How does a small protein grip a surface where greasy side chains lie among charges, hydroxyl groups and exposed backbone? It has to cover the nonpolar groups while giving the polar ones partners as good as the water they lose. That is the problem posed by this site on a DUF1971 domain-containing protein from Alphaproteobacteria.

The target sequence is: MLNTFPNNLVRYSETSVFNEDTVPEGLQRNHKTKPGVWAKAVVTRGSIDYILEDTPEDVLRVDAGNFALIEPEVPHHVRVTGEVTFQLEFYRAQNT

The starting design, a helical minibinder of 84 residues, is: ELRRLLRELKRYRRILERMEREPSVSPSELRRYKREVVRFVRYVKRILQRYSPDVKIPPDEDDDRILTLDFAISDARRVIKELQ

A model of the two together, with the target as the first chain:
Amino acid sequence: MLNTFPNNLVRYSETSVFNEDTVPEGLQRNHKTKPGVWAKAVVTRGSIDYILEDTPEDVLRVDAGNFALIEPEVPHHVRVTGEVTFQLEFYRAQNT
Amino acid sequence: ELRRLLRELKRYRRILERMEREPSVSPSELRRYKREVVRFVRYVKRILQRYSPDVKIPPDEDDDRILTLDFAISDARRVIKELQ
């Protein structure tokens, strides 16, 4: 079930595709997006753990074919424990 | 050449981390250095893109230039591995 992702968001950017050897260290430490910037961590092989810093006990495991929704300004990190292929997609409100 | 660019990305990362922690670094000096970081990252990504066209030079999505450098380091490491 998808989280409440606003219908007026448009994809405006994305990262390169990461694997277990190339995942940025900064994604695996506490960080957040700028105001108004949403993201999807889209997994195509293996899995990642998506962890909110406010509730670190609630680990969301994201398997291939799924994504984690990253809300603006919410402190979080990704944890990689095995083989994985994933990419971040960035979204913001359409200015019209 | 790519390994040198990777070392330079890591050097920028270490220096920026120190500057952000150092009380004697003025806000304007820090902002100027962050602009140089962005300029260098874009330069490196254009070079990487010649070897691997799927490397993206995205707009500025985060307010953390350490993460900007980490994204570029990740791209550089991947491209270097692909060429071996």
């Amino acid at each position: 079930m998808l989280n409440t992702f606003p219908n007026n968001l448009v994809r405006y950017s994305e990262t390169s595709v990461f694997n277990e050897d190339t995942v940025p260290e900064g994604l695996q430490r506490n960080h957040k997006t700028k105001p108004g910037v949403w993201a999807k961590a889209v997994v195509t092989r293996g899995s990642i753990d998506y962890i909110l810093e406010d509730t670190p006990e609630d680990v969301l495991r994201v398997d291939a074919g799924n994504f984690a929704l990253i809300e603006p300004e919410v402190p979080h990190h990704v944890r990689v424990t095995g083989e994985v292929t994933f990419q971040l997609e960035f979204y913001r409100a359409q200015n019209t | 050449e790519l390994r040198r660019l990777l070392r330079e990305l890591k050097r920028y990362r270490r220096i920026l981390e120190r500057m952000e922690r150092e009380p004697s670094v003025s806000p304007s000096e820090l902002r100027r250095y962050k602009r140089e970081v962005v300029r260098f990252v874009r330069y490196v990504k254009r070079i990487l893109q010649r070897y691997s066209p799927d490397v993206k030079i995205p707009p500025d999505e985060d307010d953390d230039r350490i993460l900007t450098l980490d994204f570029a380091i990740s791209d550089a490491r991947r491209v270097i591995k692909e060429l071996q």

All structures and binding changes described here are predictions of a computational model, not experimental observations.

What happens with L67Q, which puts a polar amide in place of a leucine in the binder's third helix? The starting design has no reliable placement on the target, so L67 has no contacts to consult. The mutant scores below the start and is also unplaced, leaving no structural explanation. The start remains the working design, the one on which the next replacement is made.

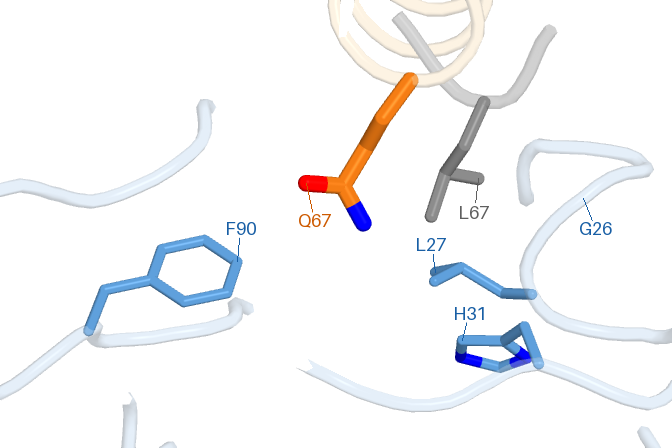
L67Q is shown with the old side chain in gray, the new one in orange, and target G26, L27, H31 and F90 in blue. Only one of the repeated predictions is pictured each time, with dashes for its possible hydrogen bonds; the text counts only contacts that most of the models share.

Does it matter if P58S swaps a rigid binder loop proline, whose partners are likewise unknown, for a flexible serine? The ranking is essentially unchanged. S58 only grazes target S13, probably too little contact to count, and the proline stays.

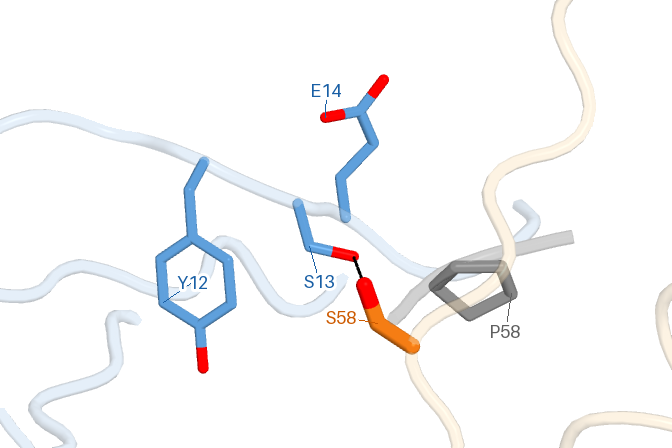
P58S is shown with target Y12, S13 and E14.

How does S74W fare, putting a large indole in the third helix where the serine has no assignable contacts? It is disfavored by the calculation. The binder still has no dependable position, so the contacts cannot say why.

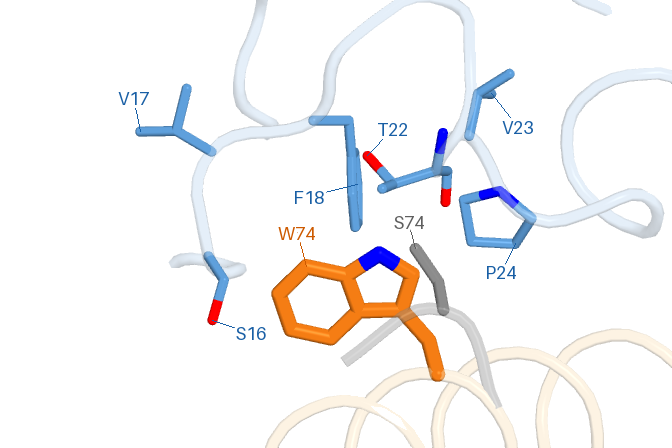
S74W is shown with target S16, F18, T22 and P24 among its neighbors.

What of F71L, which trades an aromatic ring in the same helix, also without known partners, for a smaller branched side chain? The mutant scores about level with the start and is not kept. With neither version reliably docked, the tie says little about the position.

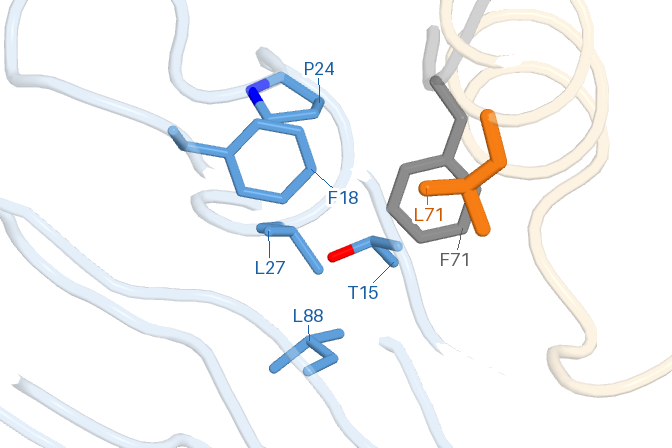
F71L is shown with target T15, F18, P24, L27 and L88.

What does reversing a binder loop charge with E61R do? The glutamate's contacts are undefined in the starting design, and the ranking hardly moves. R61 lies against target R92, where any benefit of packing may be offset by repulsion between the positive charges. E61 is retained.

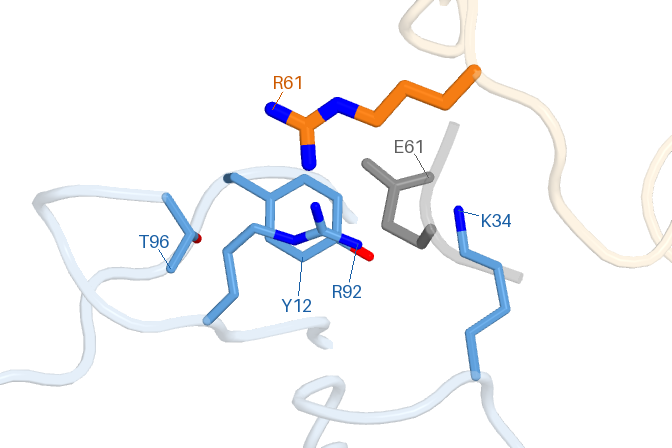
E61R is shown with target Y12, K34, R92 and T96, with the old binder laid onto the new pose.

And the opposite reversal, K45E, at a second-helix lysine that also has no defined partners? Predicted affinity rises sharply, and this mutant becomes the working design. The binder now settles into a definite position, yet E45 makes no lasting contact with the target. The effect is presumably indirect: this helix is crowded with arginines and lysines, and an acid may ease their mutual repulsion or improve the binder's overall charge balance.

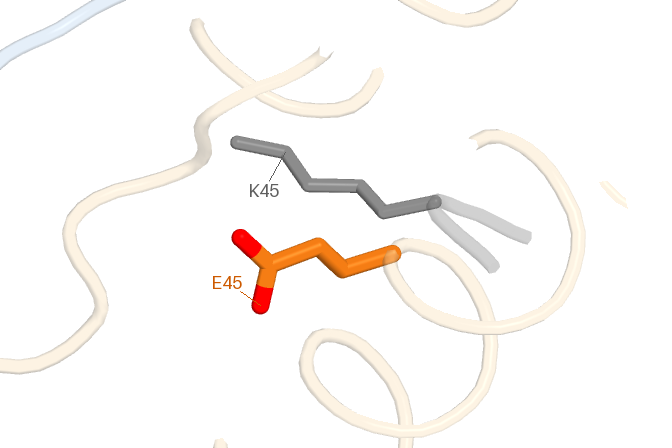
K45E is shown with no target residue close enough to draw.

How does the complex respond to D63W, replacing a binder loop aspartate that rests against target K34? The mutant ranks lower than the working design. W63 meets target F90, while binder P59, L67 and F71 gain contacts with target S13, H31 and L88, respectively. However, binder K56 loses its backbone-to-backbone hydrogen bond with target S16, and binder E61 loses both its hydrogen bond and its packing with target Y12. The bulky ring seems to rearrange the interface at a cost that the new packing does not repay.

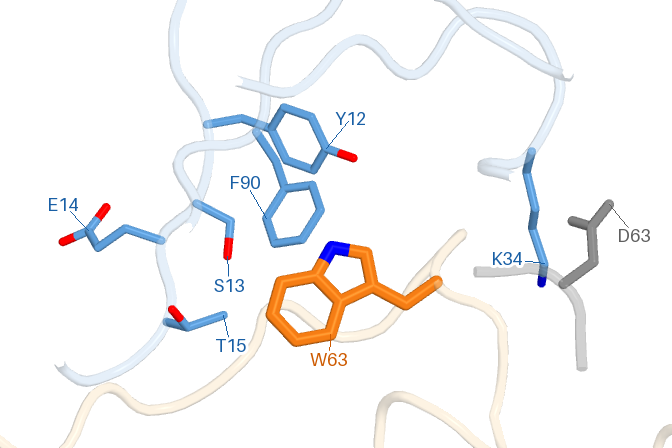
D63W is shown with target Y12, S13, K34 and F90 among its neighbors, with the old binder laid onto the new pose.

Does one extra methylene matter in D54E, at a binder loop aspartate that just brushes target S16? The mutant is inferior by the score and is dropped. E54 makes the same glancing touch, so the contacts do not explain the decline.

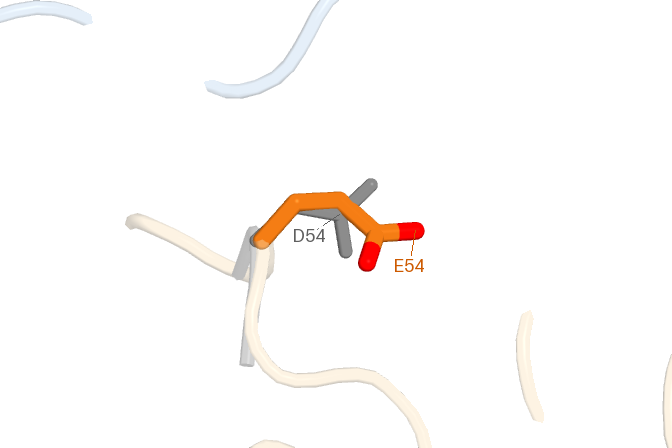
D54E is shown with no target residue within drawing distance.

What follows from R65K, where the binder's loop arginine sits near another positive charge, target K34? The replacement is favored by the calculation and joins K45E in the working design. K65 is still near that like charge, but binder F71 now also reaches target L88. The smaller lysine may let the neighboring helix seat more comfortably.

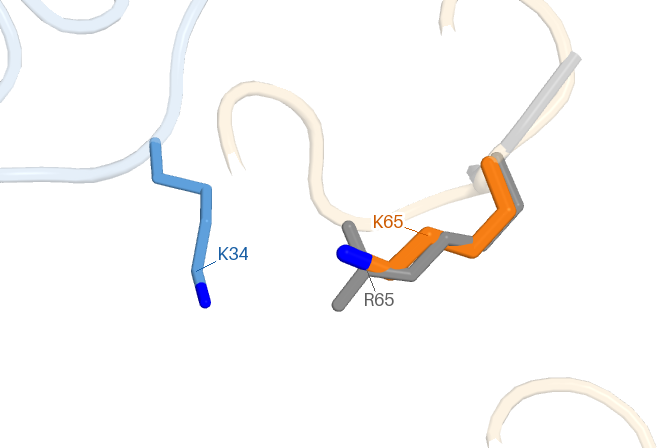
R65K is shown with target K34.

How does L67Q behave in this K45E/R65K background, where the leucine nestles against target G26 and L27? Predicted affinity falls steeply, and the binder can no longer be placed with confidence. Glycine leaves room for a close approach and the target's leucine offers a greasy surface, so an amide here would probably shed water without finding a partner. That reading also fits the earlier decline with glutamine, and L67 stays.

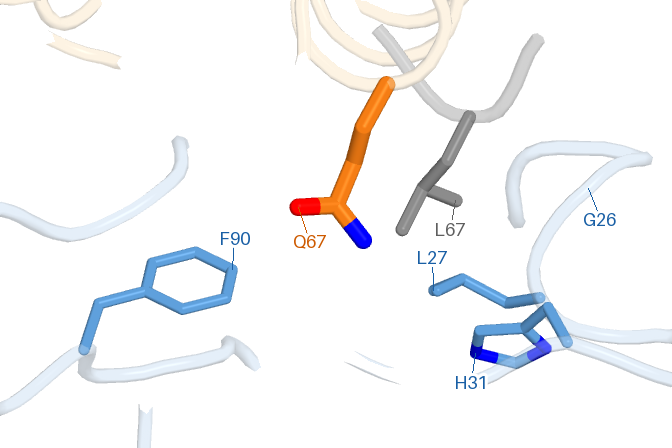
L67Q is shown with target G26, L27, H31 and F90.

What about D63F, a different aromatic replacement for the aspartate lying against target K34? The score is about the same as the working design's, and D63 is kept. F63 contacts target T33 and F90. Binder E61 gives up its hydrogen bond to target Y12, but binder D62 now bonds to and leans on that tyrosine. Binder P59 gains target S13, while binder P58 leaves target E14 and binder D60 loses its salt bridge to target K34.

These exchanges appear to cancel. Unlike tryptophan, phenylalanine spares the backbone bond between binder K56 and target S16 and leaves Y12 with a partner, which may be why it is tolerated.

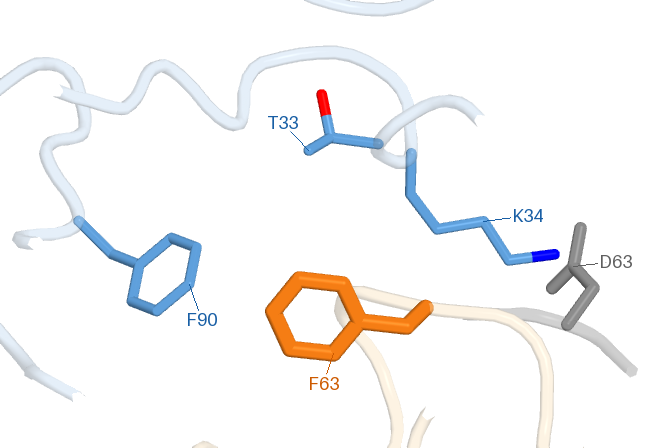
D63F is shown with target T33, K34 and F90, with the old binder laid onto the new pose.

What comes of P59V, at a binder loop proline with no persistent target contact? The mutant scores above the working design and is carried forward. V59 makes no steady contact either, but its neighbor D60 gains a salt bridge to target R92. Proline's ring restricts the backbone, and removing it plausibly lets the loop turn the aspartate toward that arginine.

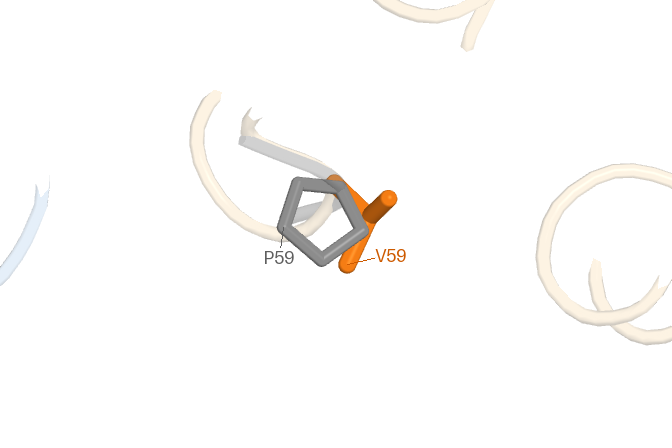
P59V is shown with no target residue near enough to include.

Where does D60A lead, exchanging the binder carboxylate that pairs with target K34 and R92 for a methyl group? It is strongly disfavored by the calculation. Both salt bridges vanish, leaving A60 with a backbone hydrogen bond to K34. An acid seems well suited to this basic patch. Since D63F loses the K34 bridge amid other changes without a net penalty, that bridge alone may not account for the fall.

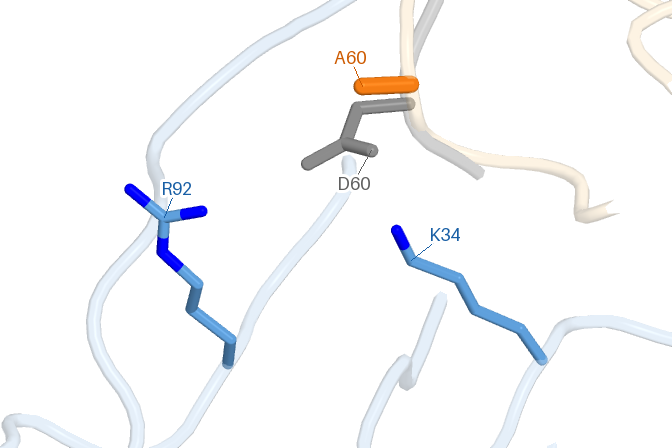
D60A is shown with target K34 and R92.

How does E61D compare, keeping the charge on a shorter side chain? Binder E61 hydrogen-bonds to target Y12, lies against Y12, V37 and F90, and pairs its backbone with that of target K34. The mutant ranks lower. D61 keeps the backbone bond and the F90 contact but no longer reaches Y12 or V37. Binder D60 picks up a backbone hydrogen bond to Y12, while binder E17 loses its salt bridge to target R29. In this docked arrangement, glutamate's length appears to supply both packing surface and reach, and E61 stays.

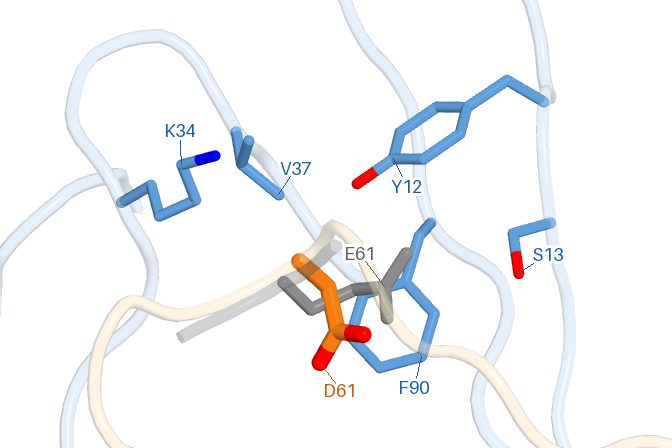
E61D is shown with target Y12, S13, K34, V37 and F90.

What is the effect of D75T, at a third-helix aspartate that hydrogen-bonds to target S16? The mutant scores far below the working design. T75 finds no steady partner, and binder K56 slips away from target T15. Threonine can form hydrogen bonds too, but its hydroxyl sits closer to the backbone and probably cannot reach the serine. Its branched shape is also generally awkward in a helix.

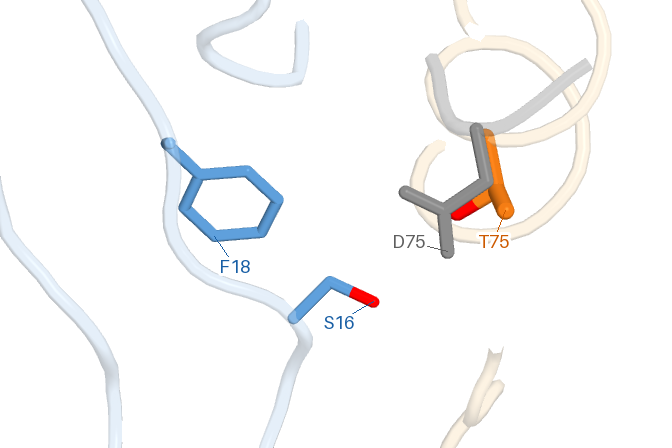
D75T is shown with target S16 and F18.

What does F71L do now that the binder's ring lies among target T15, F18, P24, L27 and F90? Predicted affinity falls, and the phenylalanine is retained. L71 still touches T15, F18 and P24 but loses L27 and F90, suggesting that it is too small to span the patch. The same replacement is neutral in the starting design, plausibly because there is no settled interface there to disturb.

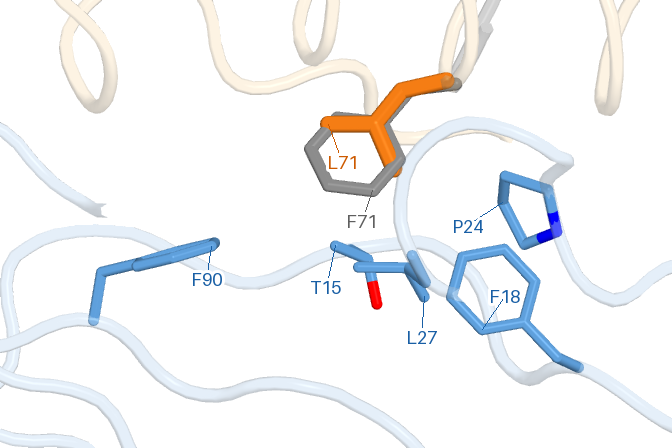
F71L is shown with target T15, F18, P24, L27 and F90.

The best design overall is K45E/P59V/R65K, which ranks far above the start and has a confidently predicted interface. Its sequence is: ELRRLLRELKRYRRILERMEREPSVSPSELRRYKREVVRFVRYVERILQRYSPDVKIPVDEDDDKILTLDFAISDARRVIKELQ

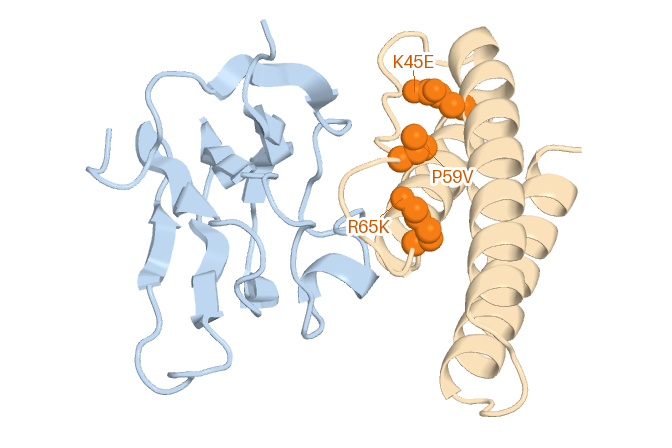
The whole final complex is shown with the target in pale blue, the binder in pale orange, and the side chains that differ from the start as orange spheres.

The predictions favor a binder that meets this target with a hydrophobic helix face and an acidic loop. On the third helix, they favor leucine at 67 against target G26 and L27, phenylalanine at 71 across the patch around target F18, P24 and F90, and aspartate at 75 to accept a hydrogen bond from target S16. In the loop, they favor aspartate at 60 for target K34 and R92, and the full length of glutamate at 61 for target Y12, V37 and F90.

Other modelled contacts surround these, though their individual worth is not established. Binder K56 pairs with target E14 and the backbone of S16, and binder P58 rests on target E14, T15 and F90. Binder R13 and E17 form salt bridges with target E25 and R29, respectively, while binder D70 and S74 bond to the target backbone at G26 and T22.

Away from the main contacts, the calculation prefers glutamate at 45, valine at 59 and lysine at 65, apparently for the way they support the rest of the binder. It argues against a polar amide at 67, a smaller side chain at 71, removing the acids at 60 or 75, shortening the one at 61, lengthening the one at 54, and placing tryptophan at 63 or, at least in the starting design, at 74.